Side-chain changes in a nanobody designed against a bacterial plasmid stabilization protein

The surface covered by the nanobody comprised the N-terminal strand of a bacterial plasmid stabilization protein, one face of a helix, and a loop leading from another strand. All structures and outcomes reflected a computer model's assessment of the interface, and none was measured in a laboratory.

Target sequence: MITLLAKAERDLRRIGPGPQRGRILAGLRDLDAGSDNLDTKALVGSAPWLRLRVGDYRVLYRDTDSAAGVVHVITRIVHRRELDRAVTTLPEG

Starting nanobody: EVQLVESGGGLVQTGDSLRLSCAASGSNIDFNNYAWFRQAPGKQRELVARVSIFGAQNYADFAKVRFTISRDTAKQTVYLQMSSLRPEDTAVYYCAVYEGIRDYWGQGTQVTVSS

Modelled complex:
Amino acid sequence: MITLLAKAERDLRRIGPGPQRGRILAGLRDLDAGSDNLDTKALVGSAPWLRLRVGDYRVLYRDTDSAAGVVHVITRIVHRRELDRAVTTLPEG
Amino acid sequence: EVQLVESGGGLVQTGDSLRLSCAASGSNIDFNNYAWFRQAPGKQRELVARVSIFGAQNYADFAKVRFTISRDTAKQTVYLQMSSLRPEDTAVYYCAVYEGIRDYWGQGTQVTVSS
Repeated sequence: MITLLAKAERDLRRIGPGPQRGRILAGLRDLDAGSDNLDTKALVGSAPWLRLRVGDYRVLYRDTDSAAGVVHVITRIVHRRELDRAVTTLPEG
Repeated sequence: EVQLVESGGGLVQTGDSLRLSCAASGSNIDFNNYAWFRQAPGKQRELVARVSIFGAQNYADFAKVRFTISRDTAKQTVYLQMSSLRPEDTAVYYCAVYEGIRDYWGQGTQVTVSS
């Protein structure tokens, strides 16, 4: 399952409608479905944070357990040039 | 502010069908994850089915063939269609919604399947 936090929703709105947002949404649907063809990596030195690559964009998320299974908590969606700055703003823990 | 009310339970015979309903208020059904759970007497609560914000569905093994989760955006309602009911399906059925990091639960509806 996936949930988007308020800041990730704002990030999507800032990107605006178009091919880039369409690809990001497709990547999120694939992550939600548990696809194994996604470009995901742990963020080194920033456990428990992960990133999903979609073209020039990075989806920052972490996993949490729920009674209904694992939830991917989408926290930020940023352009690759903003990744290092965005990582420094992620919540601890 | 999020409220869930289950309905549609009752006493039925083996082989019957039932449709459970979960009316949601204060939640946007298209942008939240929904699940059905059940709890039989003396047992732990167990997942029956879930539907994600993108519509992906997952089922427990006992439910895969006989049960279907769905949602109706216009009515703000989540459904569990149950078919070919068996005595072992006897339980209280709960609806749950996951909004952000919070979970909300309904009061439950009793389903009793007699042989």

Residues were numbered sequentially along each chain, without an antibody numbering scheme. Every change was made in the binder, on the best design so far, termed the baseline.

For p.Phe54Trp, in CDR2, predicted binding deteriorated sharply. The original phenylalanine lay against target Ile2 and the target's helical residues Leu28, Arg29 and Asp32, whereas the tryptophan variant could not be placed reliably. The larger indole may not have fitted between strand and helix. Phe54 was retained.

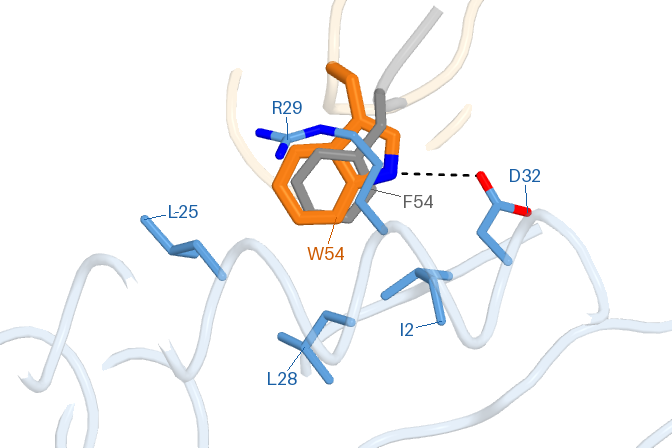
Binder p.Phe54Trp beside target Ile2, Leu25, Leu28, Arg29 and Asp32, with the old side chain gray, the new one orange and target residues blue. Throughout, dashed lines are the polar contacts of just the one model drawn; the text goes by what most predictions agree on, which may be fewer bonds.

The CDR3 pair p.Tyr98Ser and p.Gly100Leu was, in a word, worse in the prediction. Tyr98 had rested against target Ser66 and Ala68, and the Gly100 backbone had hydrogen-bonded to target Thr3. The variant had no dependable binding geometry and was discarded. Loss of the aromatic ring was a plausible cause, but could not be separated from the effect of leucine.

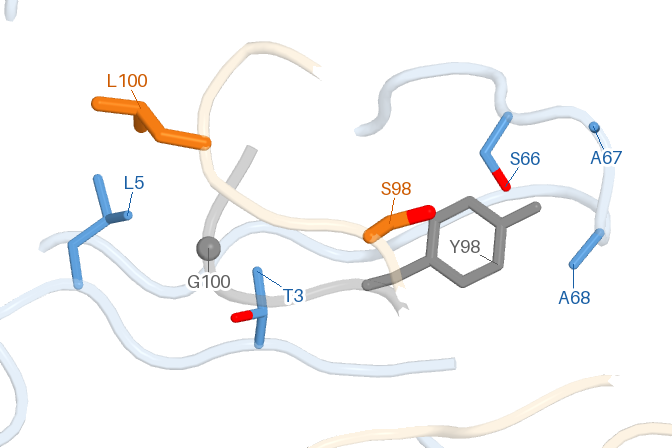
Binder p.Tyr98Ser and p.Gly100Leu, laid onto the earlier design's pose, with target Thr3, Leu5, Ser66, Ala67 and Ala68.

The computed outcome of p.Ser52Thr with p.Asp103Glu was improved engagement. In CDR2, threonine kept serine's hydrogen bond to target Asp32 and added packing against that residue and target Met1, consistent with its extra methyl group. In CDR3, Glu103 grazed target Ser66 and Ala67, where the shorter aspartate had made no lasting contact. Binder Arg50 lost its contact with target Met1. Neither change was tested alone, and both entered the baseline.

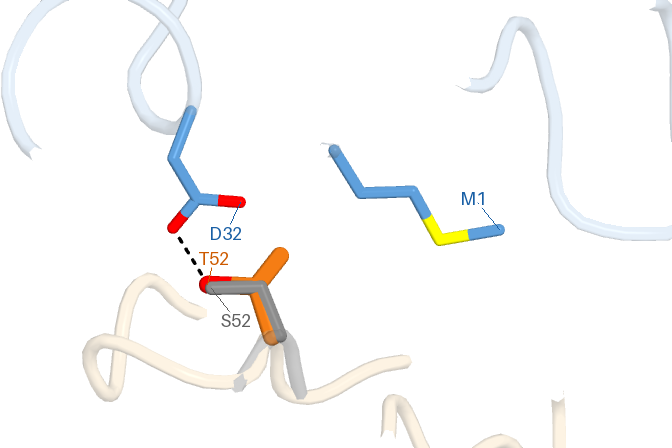
Binder p.Ser52Thr with target Met1 and Asp32.

The p.Ile101Val variant was expected to bind about as tightly as the baseline. Shortening this CDR3 side chain reduced its contact with target Val73 to a light touch, while binder Glu103 gained a hydrogen bond to the backbone of target Ala67. Isoleucine was kept.

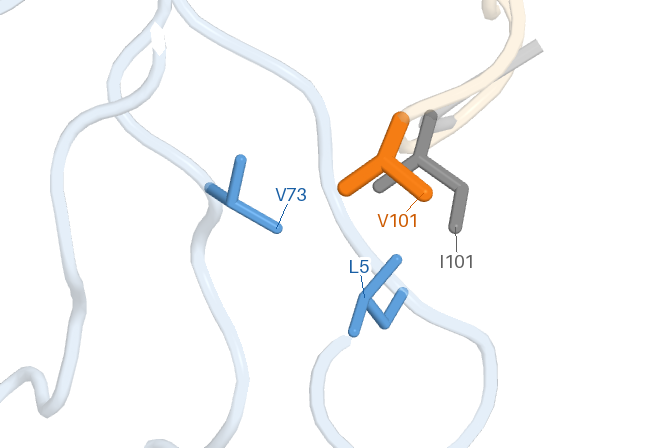
Binder p.Ile101Val with target Leu5 and Val73.

With p.Gly100Lys, modelled binding improved. The backbone hydrogen bond to target Thr3 survived, and lysine added a hydrogen bond to the backbone of target Leu4, packing against target Leu5 and a salt bridge to target Glu9. Its hydrocarbon stem and positive tip appeared to suit a nonpolar patch with an acidic residue beyond it. The change was carried forward.

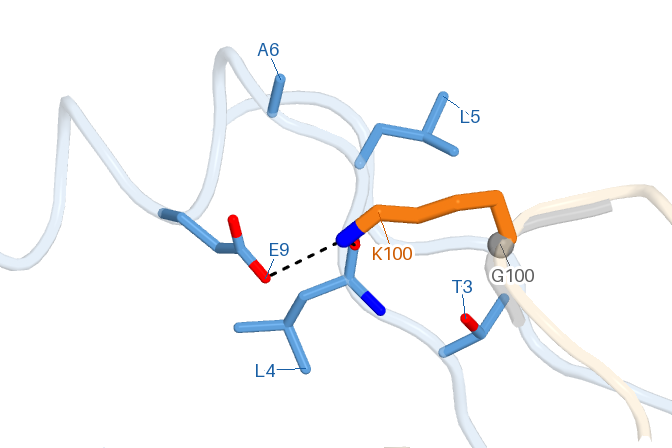
Binder p.Gly100Lys with target Thr3, Leu4, Leu5, Ala6 and Glu9.

The prediction for p.Glu99Val was best summarized as neutral. This CDR3 glutamate had only brushed target Thr3, and valine made no persistent contact, suggesting that the side chain contributed little. The baseline was unchanged.

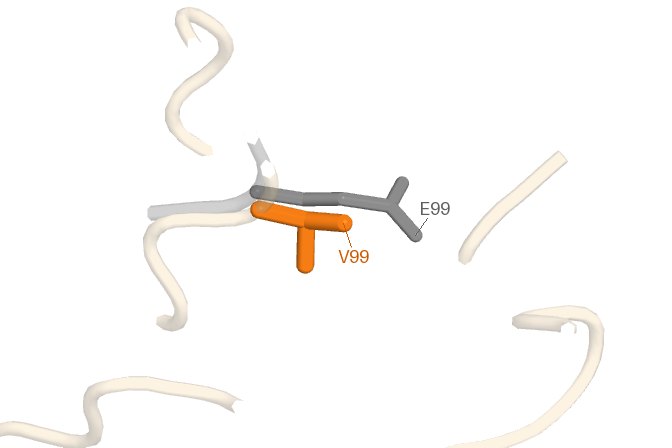
Binder p.Glu99Val, with no target residue close enough to be drawn.

The outcome of p.Ile101Val, now alongside Lys100, was essentially no change in computed engagement. Both isoleucine and valine sat against target Val73, so the smaller branched side chain seemed sufficient. It was not adopted.

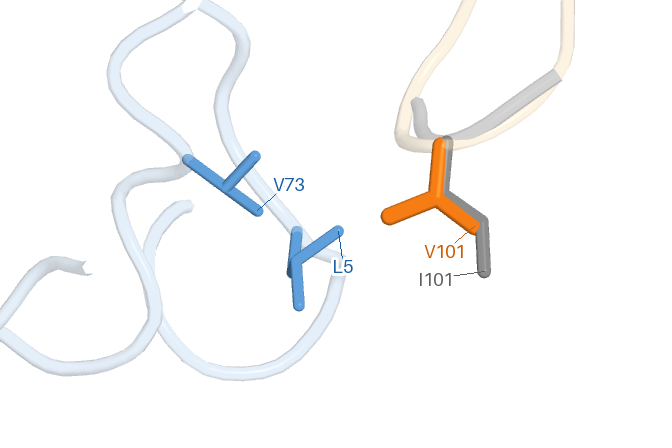
Binder p.Ile101Val near target Leu5 and Val73.

A design combining p.Asn33Tyr and p.Arg50Asn was expected to bind far more weakly. In CDR1, Asn33 had contacted target Met1 and hydrogen-bonded to the backbone of target Ile2; tyrosine touched target Met1 and Ala68 but lacked that bond. In CDR2, Arg50 had bonded to the backbone of target Ala68, whereas the shorter asparagine made no stable contact. Binder Thr52 also lost its contact with target Met1, and binder Phe54 lost a backbone hydrogen bond to target Asp32 that had appeared with Lys100. Added bulk apparently could not replace these polar links, although the loss could not be assigned to either change. Both were discarded.

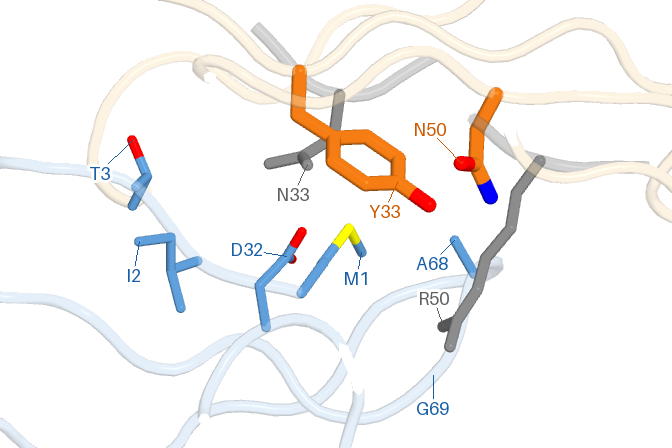
Binder p.Asn33Tyr and p.Arg50Asn with target Met1, Ile2, Thr3, Asp32, Ala68 and Gly69.

For p.Ala56Ile with p.Asn58Lys, both in CDR2, predicted binding improved. Alanine had scarcely reached target Asp32, whereas isoleucine lay against target Asp32 and Ala33. Position 58 made no sustained contact before or after. Binder Arg50 regained contact with target Met1 but lost its bond to the target Ala68 backbone, and binder Phe54 gave up its contact with target Ile2 and its backbone bond to target Asp32. Fuller coverage of the helix may have outweighed these losses, though the isoleucine was never tested alone. Both changes joined the baseline.

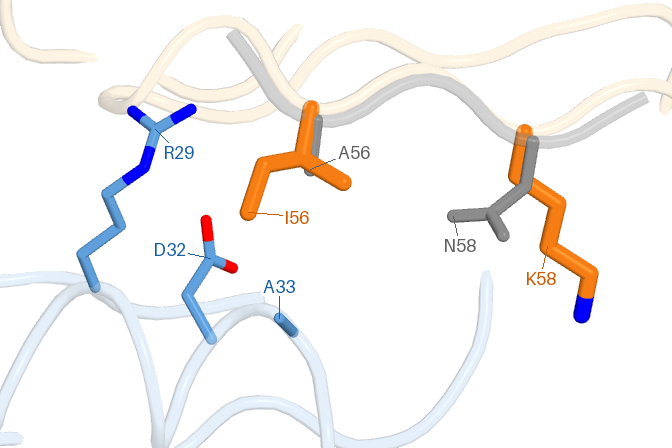
Binder p.Ala56Ile and p.Asn58Lys with target Arg29, Asp32 and Ala33.

On this baseline, the computed verdict on p.Ile101Val was neutral. Valine preserved the nonpolar contact that isoleucine made with target Val73, without evident advantage, and isoleucine stayed.

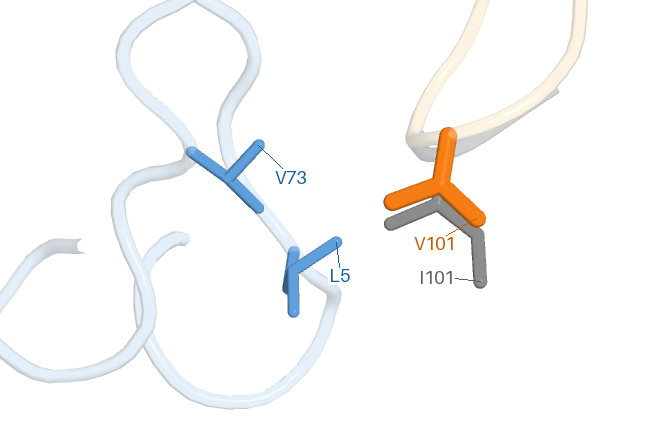
Binder p.Ile101Val beside target Leu5 and Val73.

Together, p.Ile29Val and p.Glu99Val produced no appreciable change in modelled engagement. Neither residue at CDR1 position 29 held a contact with the target, and valine at position 99 skimmed target Thr3 much as glutamate had. Neither change was kept.

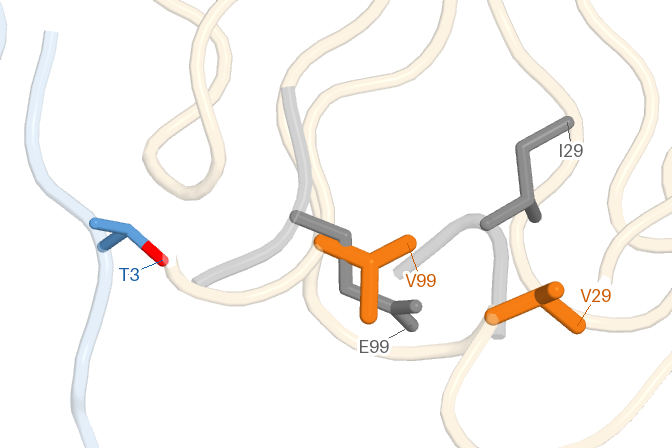
Binder p.Ile29Val and p.Glu99Val with target Thr3.

The p.Gln57Thr variant was expected to bind about as well as the baseline. Although next to binder Ile56 in CDR2, neither glutamine nor threonine engaged the target consistently, which probably explained the indifference. Glutamine was retained.

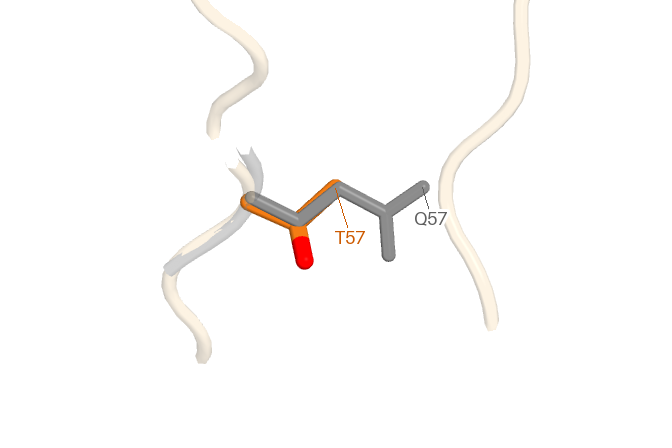
Binder p.Gln57Thr, with no target residue near enough to be drawn.

With p.Tyr34Phe, predicted binding persisted largely unchanged. This CDR1 ring formed no lasting target contact with or without its hydroxyl group, and the change was set aside.

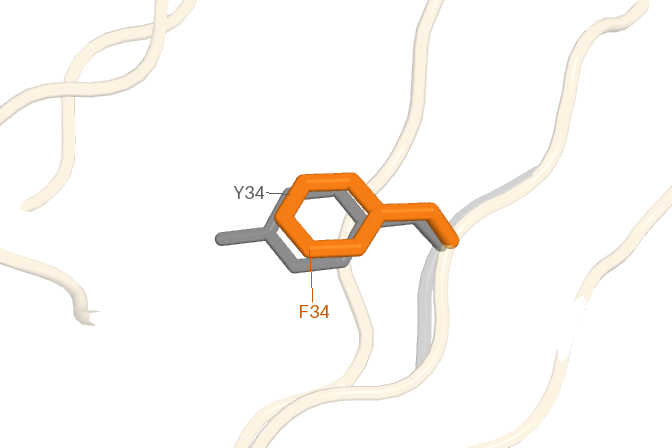
Binder p.Tyr34Phe, with no target residue within drawing distance.

The pair p.Ile53Arg and p.Glu99Asn was, in short, far worse by prediction. In CDR2, Ile53 had lain against target Ile2, while Glu99 had only grazed target Thr3; the variant settled into no reliable pose. A long, charged arginine was probably a poor partner for a nonpolar strand residue. The earlier tolerance of valine at position 99 supported this reading but did not exclude a role for asparagine. Both changes were dropped.

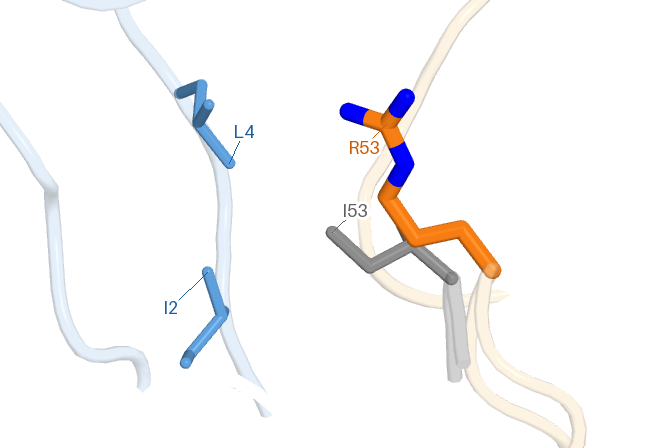
Binder p.Ile53Arg with target Ile2 and Leu4.

Combining p.Ile29Val and p.Tyr34Phe left computed engagement about the same. Both CDR1 positions lacked regular target contacts before and after, in keeping with the earlier designs containing these conservative changes. The baseline stood.

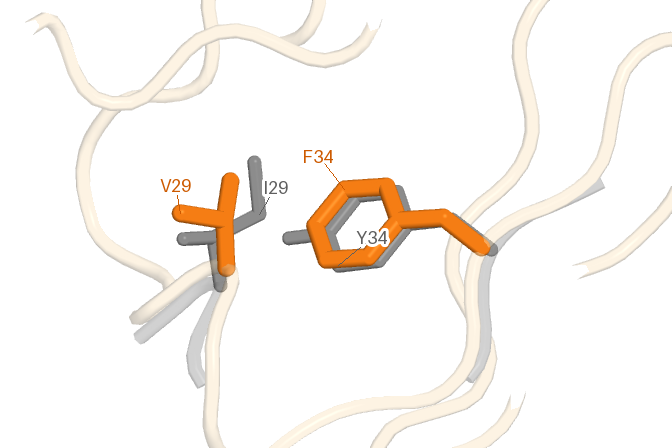
Binder p.Ile29Val and p.Tyr34Phe, with no target residue close enough to be drawn.

The variant carrying p.Phe54Pro and p.Tyr98Ile was expected to bind much more weakly. Phe54 had covered target Leu28, Arg29 and Asp32, and Tyr98 had rested on target Met1, Ser66 and Ala68. Without the two rings, no trustworthy placement emerged. Smaller side chains presumably covered less of each patch, and proline may also have distorted CDR2, but these effects could not be separated. Neither change was kept.

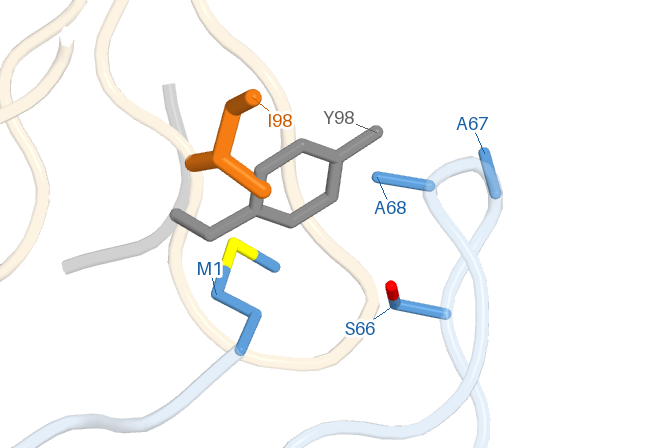
Binder p.Tyr98Ile with target Met1, Ser66, Ala67 and Ala68.

The best design overall carried p.Ser52Thr, p.Ala56Ile, p.Asn58Lys, p.Gly100Lys and p.Asp103Glu. It was predicted to bind far better than the starting nanobody, although confidence in its interface was only moderate.

Final nanobody: EVQLVESGGGLVQTGDSLRLSCAASGSNIDFNNYAWFRQAPGKQRELVARVTIFGIQKYADFAKVRFTISRDTAKQTVYLQMSSLRPEDTAVYYCAVYEKIREYWGQGTQVTVSS

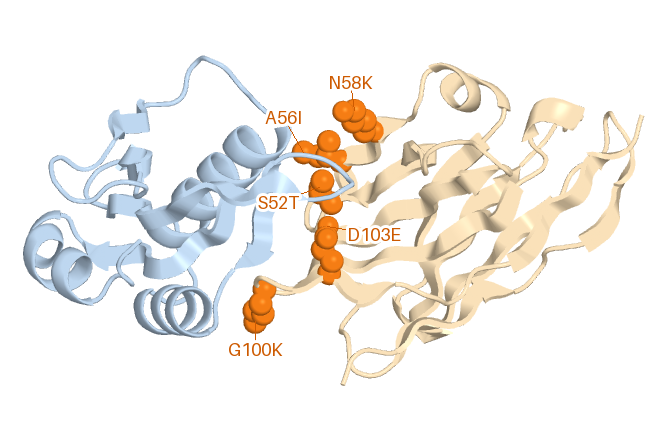
The whole final complex, with the target pale blue, the binder pale orange and the side chains that differ from the start as orange spheres.

Along the target helix, the predictions favored phenylalanine at binder position 54, a small hydroxyl-bearing residue at 52 to bond with target Asp32, and a branched nonpolar residue at 56. On the N-terminal strand they favored binder Asn33, a nonpolar residue at 53, and lysine at 100 reaching across target Leu5 to Glu9, the only gain isolated as a single change. Binder Arg50, Tyr98 and Glu103, with framework Phe37 and Trp105, covered the target from Ser66 to Ala68, and either isoleucine or valine sufficed at binder position 101. Changes at binder positions 29, 34 and 57, and valine at 99, offered little. The predictions argued against tryptophan at 54 and, from paired changes only, against arginine at 53, proline at 54, removing the ring at 98, and replacing Asn33 and Arg50 together.